The target is a BON domain-containing protein: MVFKAATFHGTELYLESEQARRSALESAVANALAVAGGIDASDVTVTAAGQEIRLDGSVATLQEVRRATAVAESIRGVRLVRNRIVVG

The starting binder is a nanobody, numbered sequentially along its chain: QVQLVESGGGLVQPGGSLRLSCAASGFVSRINYMGWYRQAPGKQRELVARFGSDGSTEYADSVKGRFTISGDNAKNTVYLQMNSLKPEDTAVYYCNARRLLGEGDYEVELYWGQGTQVTVSS

All structures and outcomes here are computed predictions about the binding interface, and none is measured.

## Design 1: Tyr106 to Phe

We begin in the binder's CDR3 loop by swapping Tyr106 to Phe. The tyrosine rests against target Val65, and its backbone hydrogen-bonds to that of target Asn83. The predicted effect is that binding gets neither stronger nor weaker, so the starting nanobody remains the running best.

Phe106 keeps those contacts and also reaches target Leu62, while binder Asp105 gains a salt bridge to target Arg66. The tyrosine's hydroxyl seems dispensable.

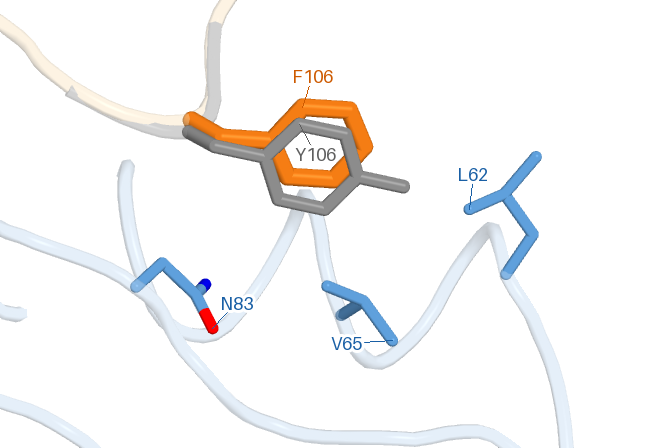
Tyr106 to Phe, with the old side chain in gray, the new one in orange, and target Leu62, Val65 and Asn83 in blue. Here and below, any dashes link polar atoms that lie close in one sampled model; some don't hold up in repeat predictions, and the text doesn't count them.

## Design 2: Glu107 to Asp

Glu107 in CDR3 lies against target Arg82 and forms a salt bridge with it. If the binder takes on Asp here, its engagement with the target is predicted to be enhanced. This design becomes the running best.

Asp107 holds on to Arg82 and adds a salt bridge to target Arg84. The shorter side chain probably places its negative charge where both arginines can share it.

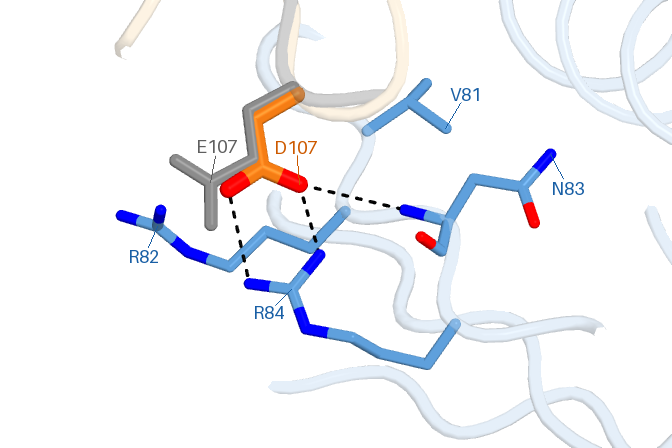
Glu107 to Asp beside target Val81, Arg82, Asn83 and Arg84.

## Design 3: Asp107 to Phe

Swapping Asp107 to Phe puts an aromatic ring in place of the charge that pairs with target Arg82 and Arg84. The substitution is neutral with respect to predicted affinity, and the running best keeps Asp.

The salt bridges disappear, and Phe107 lies against target Leu80 and Arg82. Nonpolar contact may make up for the lost charge pairing.

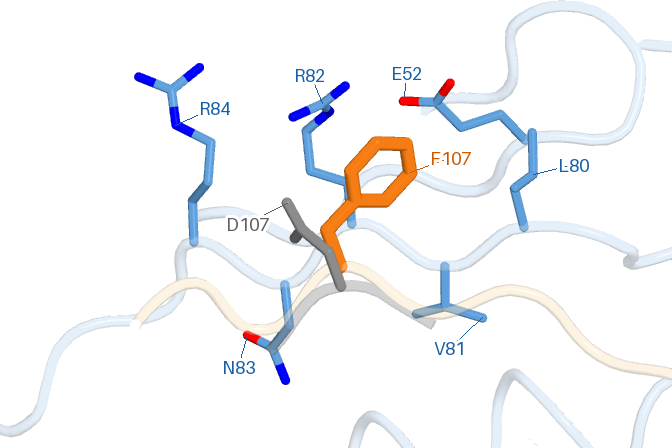
Asp107 to Phe, with target Leu80, Arg82 and Arg84 among the surrounding residues.

## Design 4: Arg98 to Tyr

Arg98 in the binder's CDR3 forms a salt bridge with Glu73 on a target helix. The variant with Tyr here is predicted to bind far less strongly and is set aside.

No reliable bound structure emerges, so we cannot inspect new contacts. A neutral ring cannot replace arginine's positive charge, which suggests that this pairing with Glu73 helps anchor the binder.

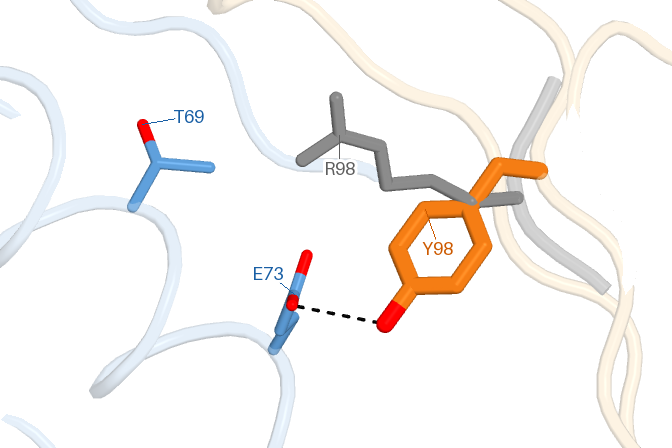
Arg98 to Tyr near target Thr69 and Glu73.

## Design 5: Glu109 to Leu

Glu109 in CDR3 touches target Leu80, and swapping it to Leu makes the side chain wholly nonpolar. The result is predicted parity with the running best, which stays as it is.

Leu109 touches the same leucine. The carbon stem of glutamate may already supply what this contact needs.

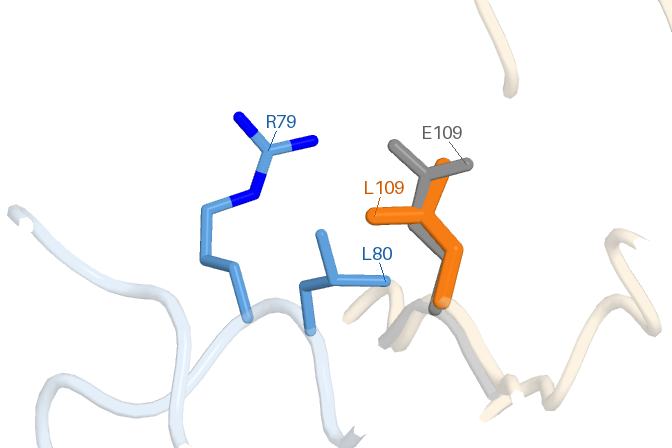
Glu109 to Leu next to target Arg79 and Leu80.

## Design 6: Leu101 to Trp and Tyr106 to Leu

This design combines two CDR3 swaps. Leu101, which rests on target Leu80, becomes Trp, and Tyr106, whose backbone pairs with that of target Asn83, becomes Leu. Binding is expected to get weaker, and neither swap is kept.

Trp101 touches target Leu80 and Arg82. Leu106 meets target Val65 and makes a backbone hydrogen bond to Thr69 instead of Asn83. Elsewhere, binder Asp105 pairs with target Arg66 and binder Val108 touches Thr69, but binder Asp107 loses its salt bridge to Arg82. The bulky tryptophan may disturb that arginine, though we cannot separate the effects of the two swaps.

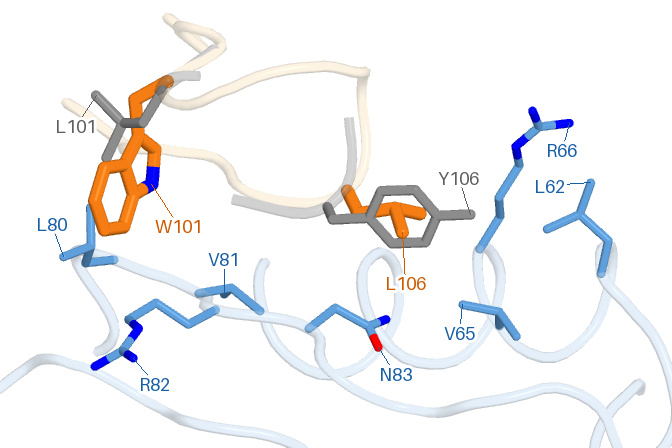
Leu101 to Trp and Tyr106 to Leu among target residues including Val65, Leu80, Arg82 and Asn83.

## Design 7: Asp105 to Thr

In the running best, Asp105 of CDR3 only grazes target Arg66. With Thr in its place, modelled engagement with the target is impaired, so Asp stays.

Thr105 makes no lasting contact. Binder Tyr106 loses its backbone bond to target Asn83, gains one to Thr69 and touches Leu62, while binder Val108 also meets Thr69. The aspartate may offer useful attraction to Arg66 even from a distance, or help hold the loop's shape.

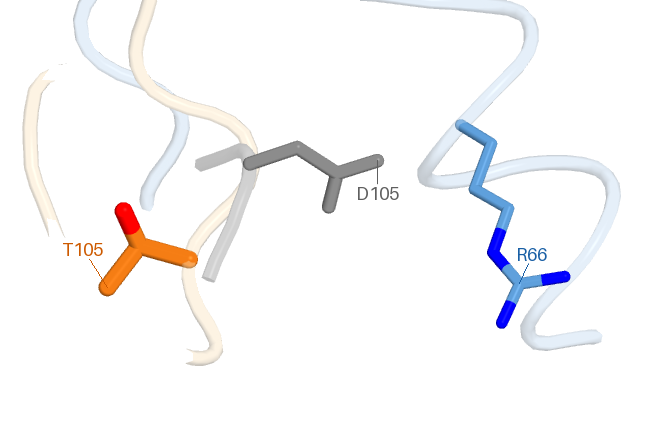
Asp105 to Thr near target Arg66.

## Design 8: Glu109 to Arg

Swapping Glu109 to Arg reverses the charge of a binder residue that leans on target Leu80. The substitution leaves computed affinity about the same and is not carried forward.

Arg109 also leans on Leu80. Acidic, nonpolar and basic side chains fare alike here, so charge seems to matter little at this position.

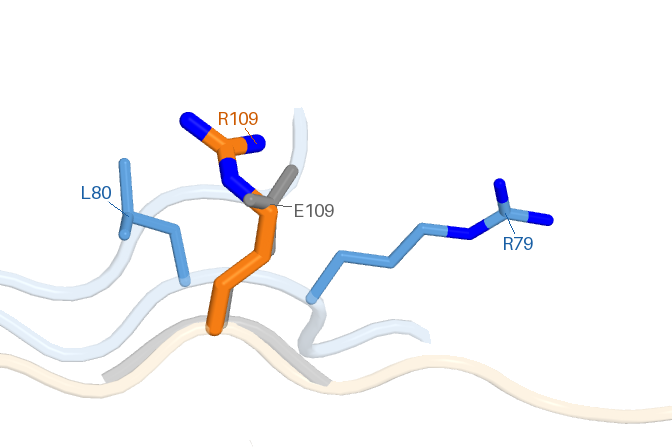
Glu109 to Arg alongside target Arg79 and Leu80.

## Design 9: Val108 to Lys and Leu110 to Val

These CDR3 swaps fall where the binder runs along a target strand. Val108, which becomes Lys, touches target Val81 and pairs with its backbone. Leu110, which becomes Val, nestles among target Glu73, Val78 and Arg79 and pairs with the backbone of Arg79. The variant is expected to bind much less strongly than the running best and is dropped.

The prediction cannot place this binder with confidence. Lysine may bring a charge into a snug nonpolar spot, or the branched valine may fit poorly at 110, but this design does not tell us which.

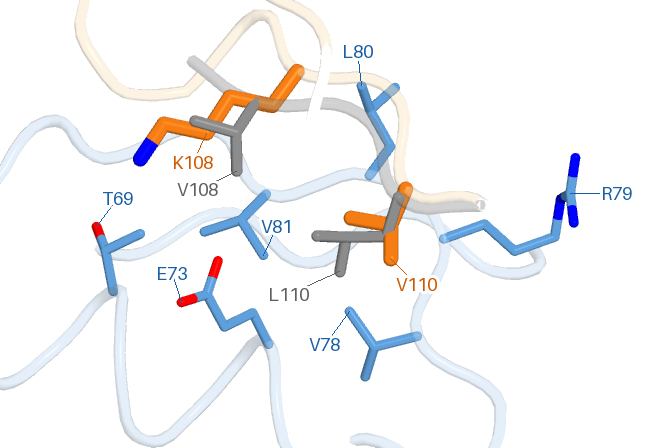
Val108 to Lys and Leu110 to Val, overlaid on the earlier design's pose near target Glu73, Val78, Arg79 and Val81.

## Design 10: Leu110 to Ala

Swapping Leu110 to Ala trims the side chain that contacts target Glu73, Val78 and Arg79 down to a methyl group. Predicted affinity comes out level, and the running best keeps Leu.

Ala110 loses the side-chain contacts but still hydrogen-bonds to Arg79 through its backbone. Binder Arg50, in CDR2, loses its salt bridge to Glu73, while binder Arg98 settles against that glutamate. Binder Asp105 pairs with target Arg66, and binder Tyr106 gains a backbone bond to target Thr69. The backbone pairing at 110 may matter more than leucine's bulk, or these adjustments may compensate.

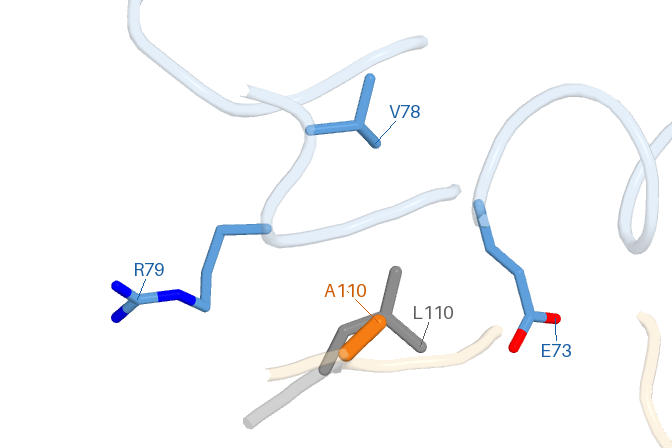
Leu110 to Ala facing target Glu73, Val78 and Arg79.

## Design 11: Asp107 to Leu

Here binder Asp107, the salt-bridge partner of target Arg82 and Arg84, becomes Leu. The computed effect is weaker binding, so the running best is unchanged.

Leu107 gives up the salt bridges and touches target Leu80 and Arg82. Phe reaches those same residues with no predicted penalty, so the contacts alone do not explain the difference. Side-chain shape may decide how well packing repays the lost charge.

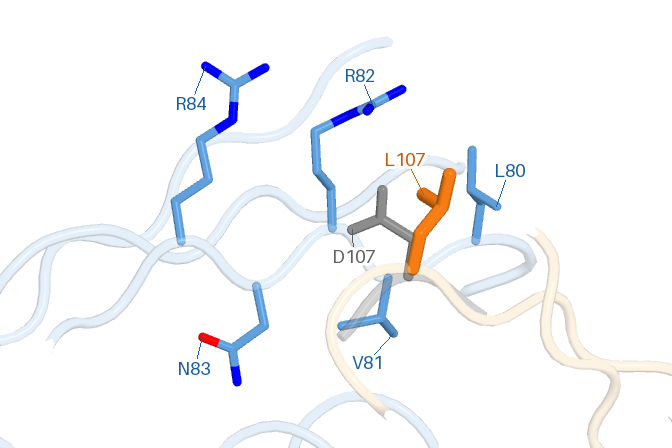
Asp107 to Leu along target residues Leu80 through Arg84.

## Design 12: Leu101 to Tyr

Binder Leu101 sits against target Leu80. If the binder takes on Tyr here, its engagement is predicted to suffer, and we keep Leu.

Tyr101 still touches Leu80, but binder Tyr106 loses its backbone bond to target Asn83. That bond also goes missing in the design containing Trp101, so a large ring here may push the loop out of position.

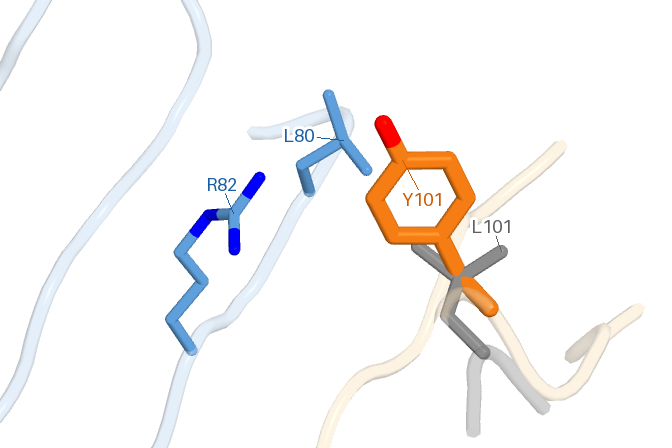
Leu101 to Tyr beside target Leu80 and Arg82.

## Design 13: Leu110 to Tyr

Swapping Leu110 to Tyr enlarges the binder side chain that sits among target Glu73, Val78 and Arg79. The substitution sharply reduces predicted affinity and is discarded.

There is no dependable model of this complex. Since Ala is tolerated, a plausible reading is that space is limited and the ring disrupts the backbone pairing with Arg79.

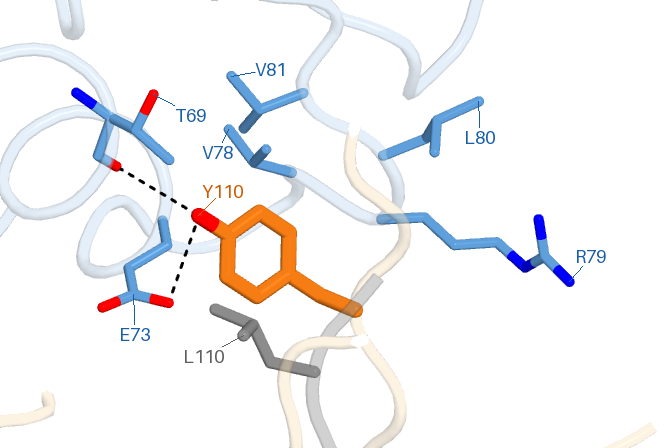
Leu110 to Tyr amid target residues including Glu73, Val78, Arg79 and Val81.

## Design 14: Asp107 to Val and Leu110 to Lys

Asp107 to Val removes the binder's charge pairing with target Arg82 and Arg84, while Leu110 to Lys replaces the side chain touching target Glu73, Val78 and Arg79. This variant is modelled as binding far less strongly, and the running best stands.

Its position on the target is too uncertain to reveal contacts. A long, charged lysine may suit the space at 110 poorly, but the swap at 107 could contribute too.

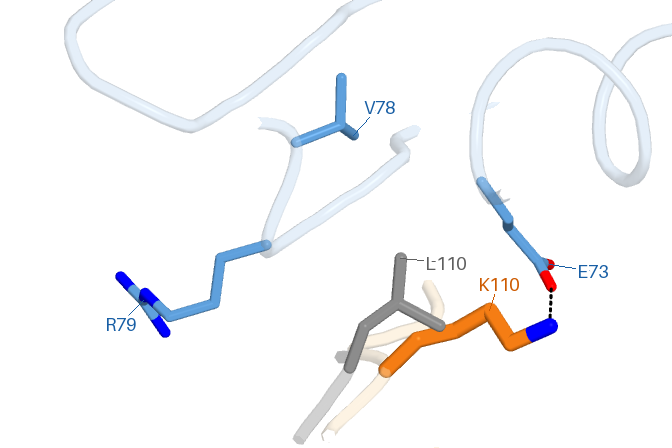
Leu110 to Lys with target Glu73, Val78 and Arg79.

## Design 15: Asn32 to Asp

Asn32, in the binder's CDR1, has no consistent contact with the target. Swapping it to Asp adds a negative charge with little change in shape. The result is a large predicted affinity gain, and this design, carrying Asp32 and Asp107, becomes the running best.

Asp32 makes no consistent contact either. Binder Asp105 gains a salt bridge to target Arg66, but that bridge also appears in designs that do not improve, so the contacts do not explain the gain. Longer-range attraction to the arginine-rich site is one possibility, and an indirect effect on CDR3 is another.

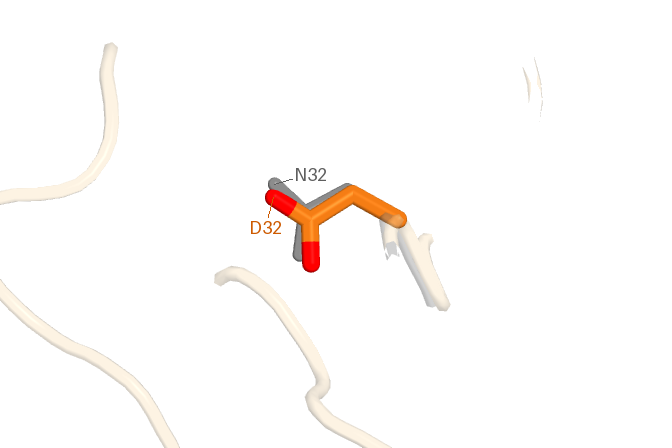
Asn32 to Asp, with no target residue near enough to be drawn.

## Design 16: Tyr106 to Asp and Asp107 to Ile

Binder Tyr106, which pairs through its backbone with target Asn83, becomes Asp. Its neighbor Asp107, which bridges target Arg82 and Arg84, becomes Ile. The predicted effect is that binding gets stronger, and both swaps enter the running best.

Asp106 keeps the backbone bond, and Ile107 lies against target Leu80 and Arg82. The salt bridges from 107 are gone, as is one between binder Glu109 and target Arg79. Together the swaps may add nonpolar packing while preserving the loop's negative charge, but neither is tested alone.

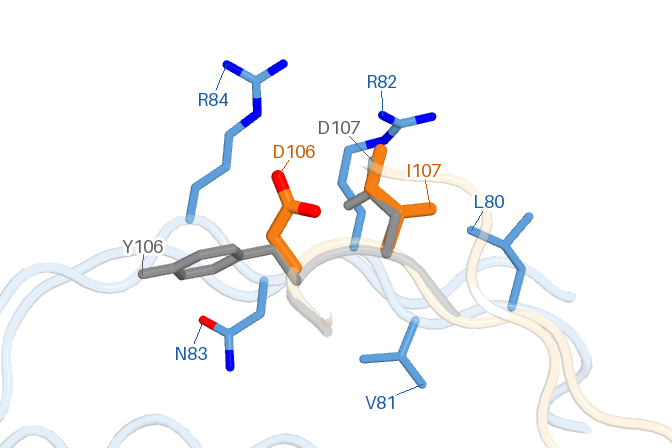
Tyr106 to Asp and Asp107 to Ile along target residues Leu80 through Arg84.

## What this target wants from a binder

Design 16 is the best overall, with predicted binding far stronger than at the start. It differs from the starting nanobody by Asn32 to Asp, Tyr106 to Asp and Glu107 to Ile.

Its sequence is: QVQLVESGGGLVQPGGSLRLSCAASGFVSRIDYMGWYRQAPGKQRELVARFGSDGSTEYADSVKGRFTISGDNAKNTVYLQMNSLKPEDTAVYYCNARRLLGEGDDIVELYWGQGTQVTVSS

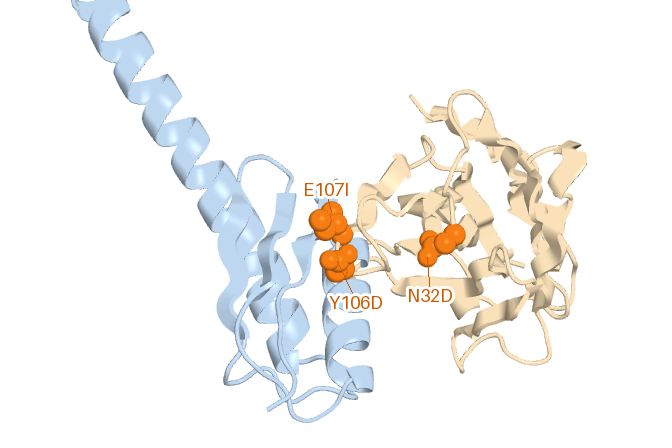
The whole final complex, with the target in pale blue, the binder in pale orange, and side chains that differ from the start as orange spheres.

The predictions favor a CDR3 that runs along the target's strand, with the backbone at binder positions 106, 108 and 110 bonded to target Asn83, Val81 and Arg79, respectively. In the best design, binder Val108 also rests on Val81, and binder Leu101 covers target Leu80. On the target helix, Glu73 pairs with binder Arg98 and Arg50, while Ser74 meets Tyr37 of the binder's framework.

They also favor well-placed negative charge for this arginine-rich site: Asp at binder positions 32 and 105, plus either Asp107 or, better, Asp106 together with Ile107. Position 106 need not be aromatic in that combination. Position 109 accepts Glu, Leu or Arg, and 110 accepts Leu or the smaller Ala.

The largest predicted losses argue against Tyr at binder position 98 or 110, and against the combinations Lys108 with Val110 and Val107 with Lys110. The predictions also disfavor Tyr101, Trp101 paired with Leu106, and trading an aspartate for Thr at 105 or Leu at 107.